Designing a minibinder against a bacterial GCN5 family acetyltransferase

Target, a bacterial GCN5 family acetyltransferase: MTDFPIWRIRPAGADDAEALSLVASATFLESFAGQVDGAGLVAHCIRQHSADSYRKYIAQGAKAWLTEVEPGHAPVGYALLCEPELELAREGDLELKRIYLFSRFQGSMMASTMMRTVRDAAAAGHSRLLLGVKNDNHRALAFYAKHGFETIGTRTFDVGGKTYDDFVLALNLAN

Starting binder: MKGSKEEGEKAYEILRKAYYELREKYGDEDENELYKLIYEFVLFLRKNFDKETTEEIFDKIFEEFF

Backbone model:
């Protein structure tokens, strides 16, 4: 624990779109390079992780957070909570569309603190929190299972024109 | 019927020992496949132990593997 810099989690707004874009692109590449098609990764980051994309999400009512470390509040992780795009979604659902942290900061309280922050925000007005995760990402599956998520189905996920198989997970919120 | 706290802690130590023995012996193998053991253990705890015990062992798992 004492091996990590001083850190915080805070709400992010439209003025944070550039920081969100940078940390989202960097964590996405770190997570998927070597596992998914490289040209697809680049195209996905350019289209889906641009600063304009994050401004749009926030303008449409999505909630975002940054994990930041000293010195200077450098972004090292983020989360994005938005209206569901998953087909298995129903009324009362919200989607944890993205949650990421640079691997060097894993083994800290940052990821669990972010998950609790997101859960508390979702529970304020929703009955279920959904997410998709690659079906062979056993580390992520263990993390979500630890937080009470259960598999409710499957879907395919497009990265730069190629598709990959996900589980769809759900967490029942405070009910 | 739920297992006791002591049984859960013992099961965790067995898992932990097995994980590191397998990693040491087959360390060039995909670490993600070794994490499948952790995933299955998390599911096992949720099914067979009460919330207090499960969450205490989850804290140890998180500190160790996450």
């Amino acid at each position: 624990m004492t091996d990590f810099p001083i850190w915080r989690i805070r709400p992010a707004g439209a003025d944070d779109a550039e920081a969100l874009s940078l940390v989202a692109s960097a964590t996405f590449l770190e997570s998927f390079a070597g596992q998914v098609d490289g040209a697809g990764l680049v195209a996905h980051c350019i289209r889906q992780h641009s600063a304009d994309s994050y401004r749009k999400y926030i303008a449409q009512g999505a909630k975002a957070w940054l994990t930041e470390v000293e010195p200077g509040h450098a972004p090292v992780g983020y989360a994005l909570l938005c209206e569901p795009e998953l087909e298995l979604a129903r009324e009362g659902d919200l989607e944890l569309k993205r949650i990421y942290l640079f691997s060097r900061f894993q083994g800290s309280m940052m990821a669990s603190t972010m998950m609790r922050t997101v859960r508390d925000a979702a529970a304020a007005g929703h009955s279920r929190l959904l997410l998709g995760v690659k079906n062979d990402n056993h580390r992520a599956l263990a993390f979500y299972a630890k937080h009470g998520f259960e598999t409710i189905g499957t879907r395919t996920f497009d990265v730069g024109g190629k598709t990959y198989d996900d589980f769809v997970l759900a967490l029942n919120l405070a009910n | 019927m739920k297992g006791s706290k002591e049984e859960g802690e013992k099961a965790y130590e067995i898992l932990r020992k097995a994980y590191y023995e397998l990693r040491e012996k087959y360390g060039d193998e995909d670490e993600n496949e070794l994490y499948k053991l952790i995933y299955e253990f998390v599911l096992f705890l949720r099914k067979n132990f009460d919330k207090e015990t499960t969450e205490e062992i989850f804290d140890k798992i998180f500190e160790e593997f996450f």

All structures and effects described here are model predictions, and none has been checked by experiment.

What does V42A/R46K/E63D do to the starting binder, whose Val42 rests on target Ala145 and Lys146, whose Arg46 hydrogen-bonds to the target's Ala145 backbone and touches its Gly148, and whose Glu63 grazes target Met1? Predicted binding is about the same, so the starting design remains the baseline. Ala42 only brushes target Ala145, Lys46 bonds to the target's Phe149 backbone, and Asp63 makes no lasting contact. Binder Asp59 gains a salt bridge to target Lys146, so small gains and losses may cancel.

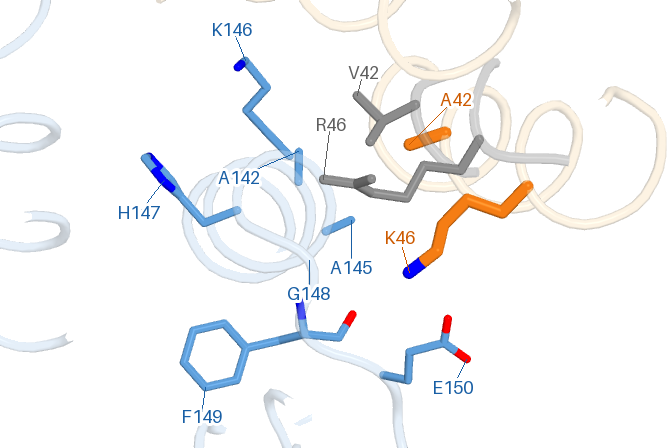
R46K and V42A, with old side chains in gray, new ones in orange and target residues, including Ala145, Lys146 and Phe149, in blue. Dashes in these pictures mark polar contacts in a single prediction; some don't hold up in repeat predictions, and the text doesn't count them.

What about R46K/F58L, which changes the same arginine along with binder Phe58, a residue lying against target Lys146? This mutant is predicted to bind more tightly and becomes the baseline. Lys46 keeps the bond to target Ala145, Leu58 still meets target Lys146, and binder Asp59 again forms its salt bridge. R46K and that bridge brought no net gain before, which hints at a role for leucine, but neither replacement is tested alone.

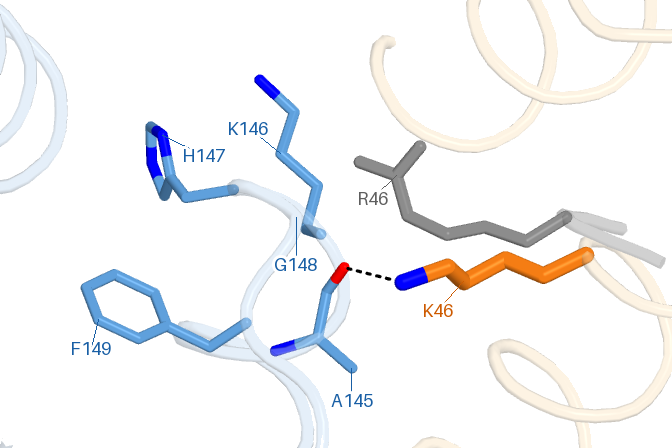
R46K beside target residues Ala145 to Phe149.

Does E63D matter by itself, given that binder Glu63 has no stable contact with the target? Predicted binding hardly moves, and the baseline stays. Asp63 is equally detached, so shortening this acid probably changes little at the interface.

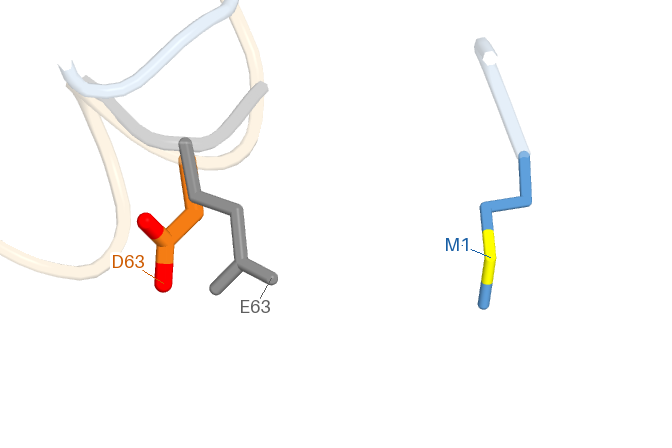
E63D with target Met1.

Binder Asn32 hydrogen-bonds to the backbones of target Asp136 and His138 and also engages the histidine ring. How does N32D fare? It is predicted to bind about as well and is not kept. Of those interactions, Asp32 retains only a hydrogen bond to the ring, and its charge may make up for the rest.

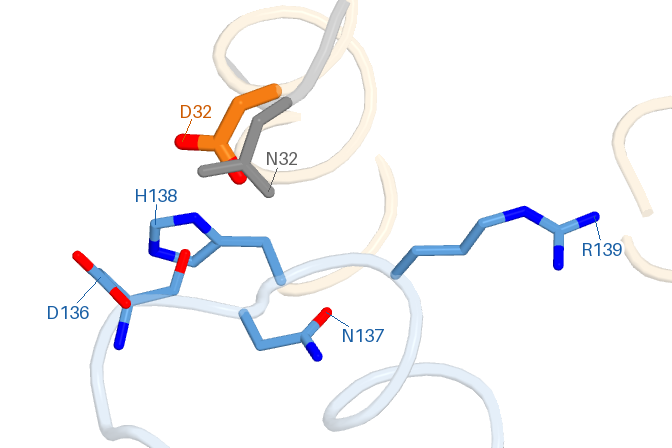
N32D near target Asp136, Asn137, His138 and Arg139.

Binder Lys46 bonds to target Ala145, and Leu58 touches target Lys146. Binder Phe66 covers target Arg139 and Ala142 while pairing backbones with target Gly107. What follows from K46F/L58Q/F66E? The mutant is predicted to bind far more weakly and is dropped. It cannot be placed reliably on the target, so its contacts are unknown. Making two hydrophobic contact residues polar is a plausible cause, though no single replacement can be blamed.

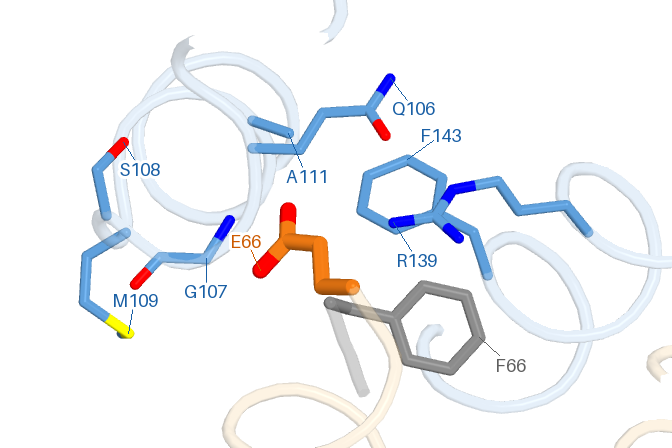
F66E among target residues including Gly107, Arg139 and Phe143.

What happens with N32D/E63D, which alters both the binder asparagine holding target Asp136 and His138 and the unengaged glutamate? The prediction is level with the baseline, which stands. Asp32 now lies against target His138 and bonds to its backbone and ring, while Asp63 stays free. This agrees with the neutral result of each replacement alone.

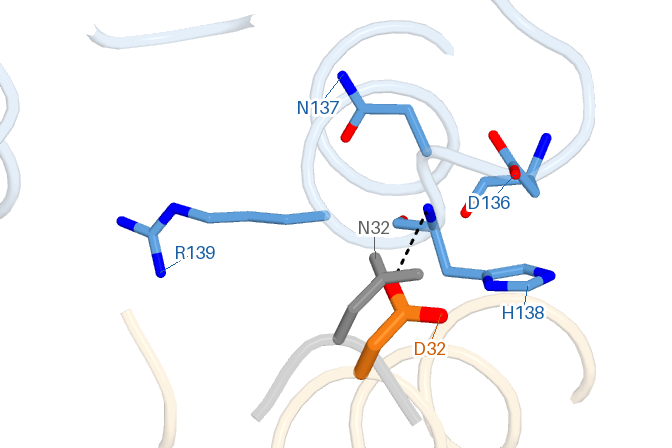
N32D beside target residues Asp136 to Arg139.

What is the effect of F66S, at the binder ring that lies on target Arg139 and Ala142? This mutant is predicted to bind more weakly, so Phe66 stays. Ser66 preserves the backbone bond to target Gly107, and binder Glu31 gains a salt bridge to target Arg139, but the ring's packing is gone. The polar contacts apparently cannot substitute for that broad nonpolar surface.

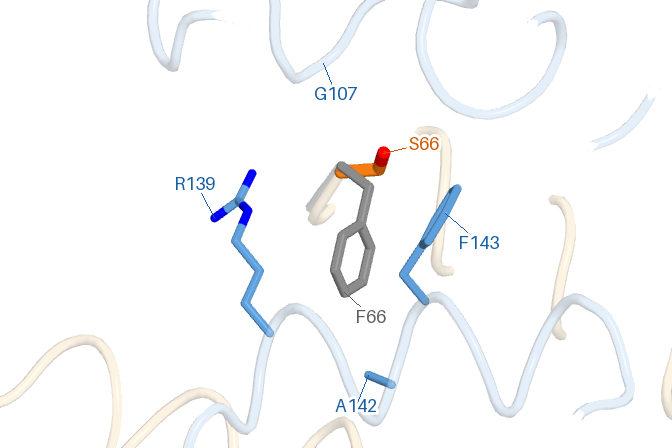
F66S with target Gly107, Arg139, Ala142 and Phe143.

Binder Val42 sits on target Ala145, Asp59 pairs with target Lys146, and Phe65 skims target Arg139. How does V42S/D59N/F65W compare? It is predicted to bind far more weakly and is discarded. Ser42 scarcely reaches target Ala145, Asn59 offers a hydrogen bond in place of the salt bridge, and Trp65 remains marginal, while binder Lys46 gains a bond to the target's Phe149 backbone. The lost charge pair, a polar residue at 42 or tryptophan's bulk could each contribute.

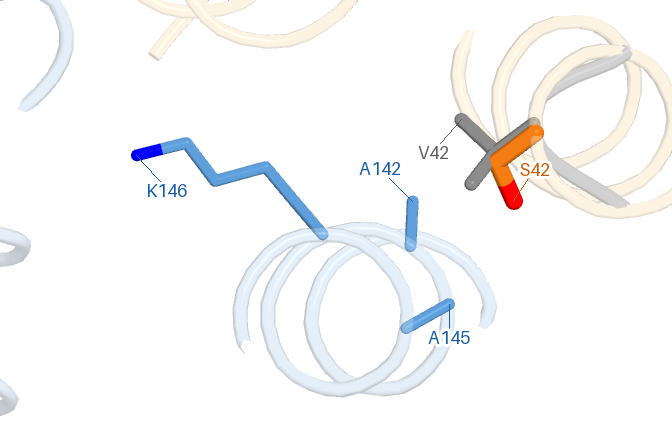
V42S facing target Ala142, Ala145 and Lys146.

Leu15, in the binder's first helix, makes no lasting target contact. What does L15F do? The mutant is predicted to bind more tightly and takes over as the baseline. Phe15 does not engage the target either, so contacts do not explain the gain. The larger side chain might steady the binder's own fold.

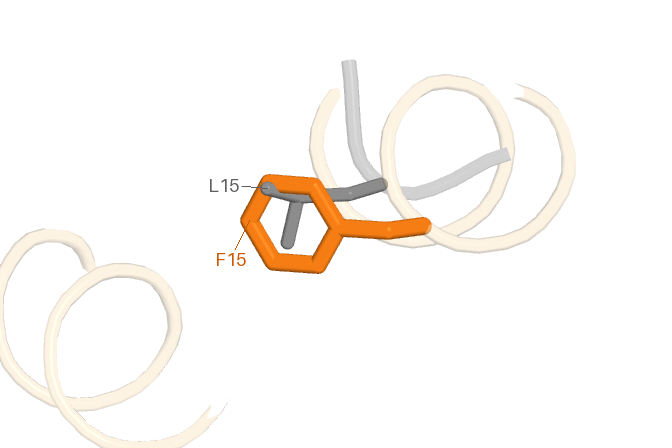
L15F, with no target residue near enough to draw.

How does K36N turn out, where binder Lys36 leans on target His138? It is predicted to bind more weakly, and lysine is retained. Asn36 still touches the histidine and even adds a hydrogen bond, so the loss is not obvious from the contacts. Perhaps lysine's long chain covers the ring better, or the new bond fails to repay the cost of shedding water.

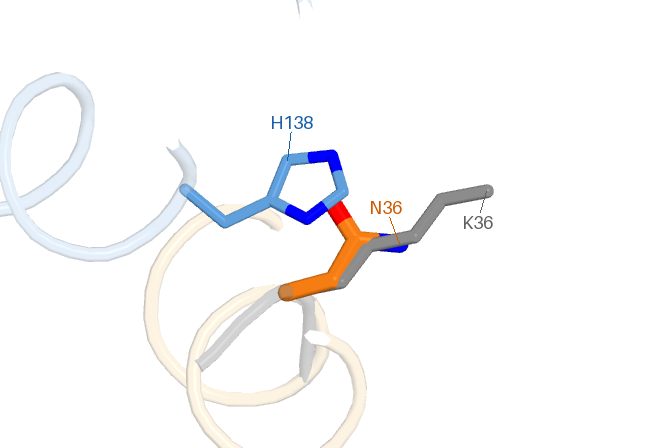
K36N next to target His138.

Binder Tyr35 lies across target His138 and Arg139, hydrogen-bonding to the latter, and Leu58 meets target Lys146. What comes of Y35F/L58D? The pair is predicted to bind more weakly and is set aside. Phe35 keeps the packing without the hydrogen bond, Asp58 still touches target Lys146, and binder Phe62 loses contact with target Ala142. Either the missing hydroxyl or a charge at a formerly hydrophobic position could be responsible.

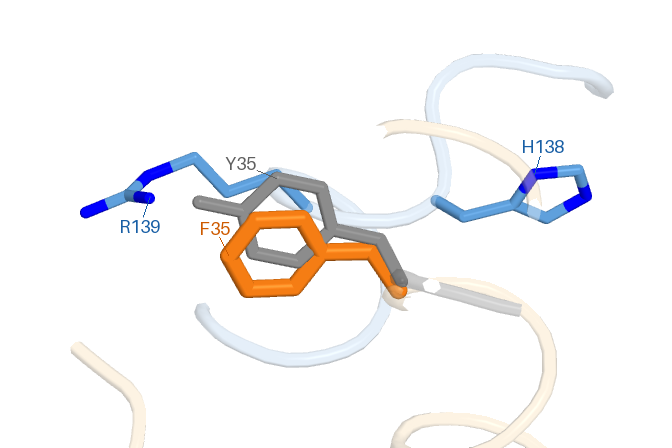
Y35F against target His138 and Arg139.

What should be expected of E33K/E55D/I61V, when binder Glu33 only grazes target His138 and binder Glu55 and Ile61 have no firm target contacts? This mutant is predicted to bind more tightly, and all three replacements enter the baseline. None of the new residues holds the target, and the backbone of binder Asn32 loses its bond to target His138, so the contacts leave the gain unexplained. Altered overall charge or helix packing may play a part.

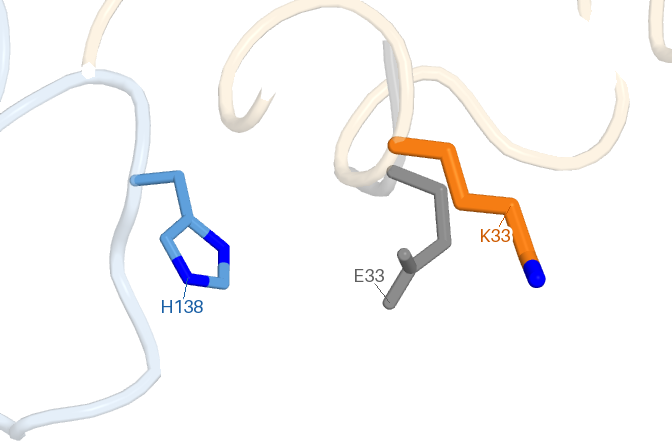
E33K near target His138.

Binder Phe62 nestles against target Ala142, Phe143 and Lys146, and Phe66 against target Arg139 and Ala142. Where does F62Y/F66I lead? It is predicted to bind far more weakly, so both phenylalanines remain. Tyr62 hydrogen-bonds to target Ser112 and the target's Ser108 backbone while still touching target Phe143 and Lys146. Ile66 makes only a bond from its backbone to target Arg139. Neither covers target Ala142, which suggests that the new hydrogen bonds are a poor trade for nonpolar packing.

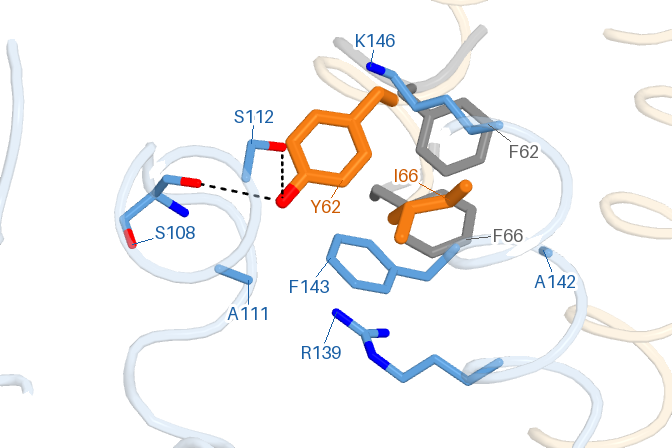
F62Y and F66I among target residues including Ser108, Ser112, Arg139, Ala142 and Phe143.

Binder Ile38 brushes target Ala142, Tyr39 spans target Leu141, Ala142 and Ala145, and Phe62 sits as just described. What does I38A/Y39I/F62Y yield? The result is predicted to bind far more weakly and is not adopted. No dependable bound arrangement emerges. Shrinking two neighbouring side chains may hollow out the interface, although F62Y, shared with the previous mutant, could also be at fault.

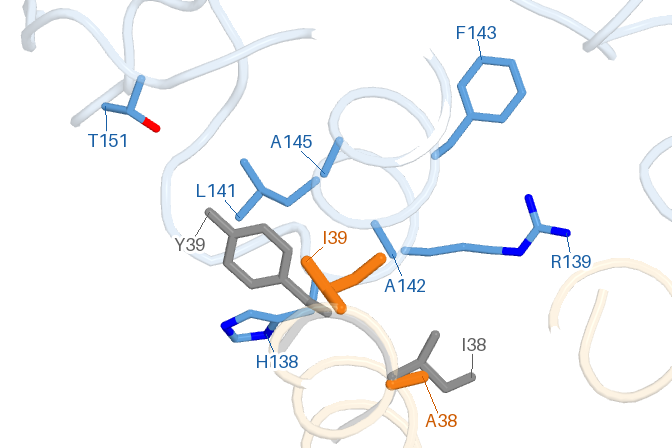
Y39I and I38A, overlaid on the baseline's pose, near target residues including Leu141, Ala142 and Ala145.

How does F15L/V42A/L58M perform, with binder Phe15 clear of the target, Val42 on target Ala145 and Leu58 on target Lys146? It is predicted to bind more weakly, leaving the baseline in place. Leu15 makes no steady contact, Ala42 hardly reaches target Ala145, Met58 keeps its partner, and binder Lys46 loses its bond to target Ala145. Undoing the favorable L15F is a likely contributor, since V42A also occurs in a neutral mutant.

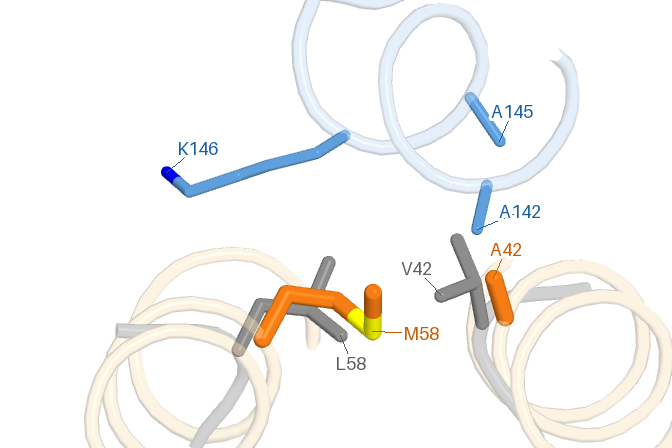
V42A and L58M with target Ala142, Ala145 and Lys146.

Binder Tyr20 has no regular target partner, Tyr35 holds target His138 and Arg139, and Val42 meets target Ala145. What does Y20L/Y35D/V42A change? Predicted binding is essentially unchanged, as is the baseline. Leu20 stays clear, while Asp35 touches both of the tyrosine's partners and forms a salt bridge with target Arg139. Ala42 makes only faint contact, but binder Ile38 settles onto target Ala142. These new interactions may offset the lost bulk.

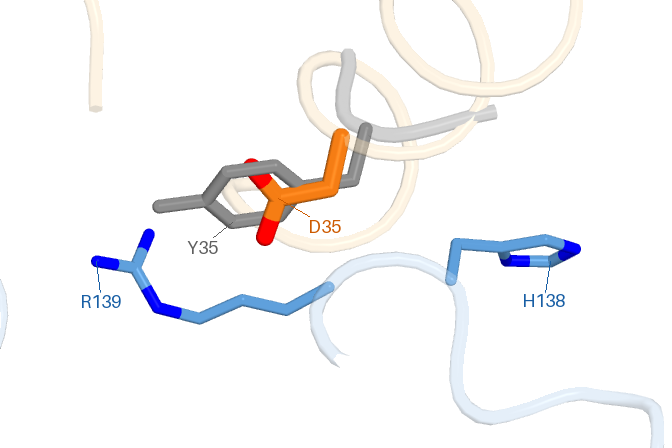
Y35D beside target His138 and Arg139.

What about Y20L/K33A/V42A, where binder Tyr20 and Lys33 lack steady target contacts and Val42 rests on target Ala145? The mutant is predicted to bind about as tightly as the baseline and is not carried forward. Leu20 and Ala33 stay off the target, Ala42 skims target Ala145, and binder Ile38 again meets target Ala142, perhaps compensating. A positive charge at binder position 33 seems dispensable.

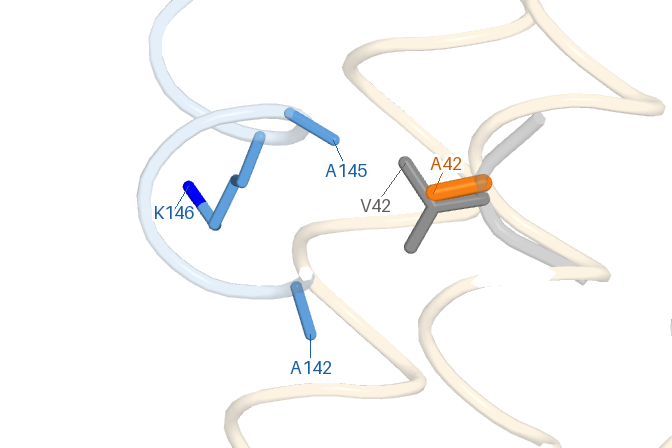
V42A near target Ala142, Ala145 and Lys146.

The best design overall carries L15F/E33K/R46K/E55D/F58L/I61V. It is predicted to bind far more tightly than the starting binder, and its interface is modelled with confidence.

Final binder: MKGSKEEGEKAYEIFRKAYYELREKYGDEDENKLYKLIYEFVLFLKKNFDKETTDEILDKVFEEFF

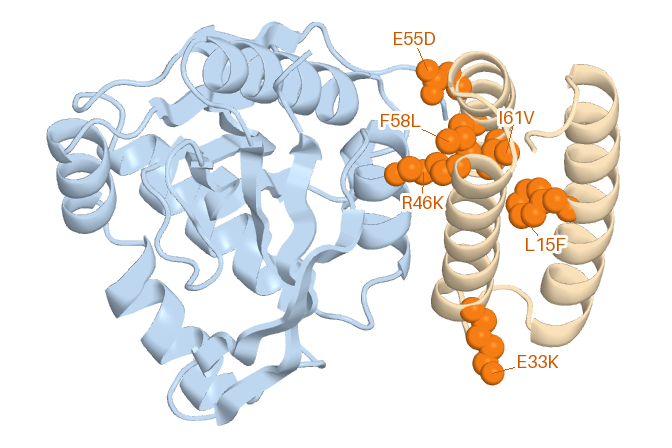
The final complex, with the target in pale blue, the binder in pale orange and side chains that differ from the start as orange spheres.

The predictions favor a binder that covers the target helix from His138 to Lys146 with a largely nonpolar face. Aromatic binder residues Tyr39, Phe62 and Phe66 surround target Ala142, with the most direct evidence for Phe66. Beside them, binder position 42 suits a small nonpolar residue, valine or in some combinations alanine, and position 58 suits leucine. Away from the interface, phenylalanine is preferred to leucine at binder position 15.

Around that face, the predictions favor polar partners on the binder: asparagine or aspartate at 32 and lysine at 36 for target His138, tyrosine or possibly aspartate at 35 for target Arg139, lysine at 46 for the target backbone at Ala145 and Phe149, and aspartate at 59 for target Lys146. They disfavor serine at binder position 66, asparagine at 36, and combinations that strip away the central rings or make the nonpolar face more polar, even when new hydrogen bonds appear in return.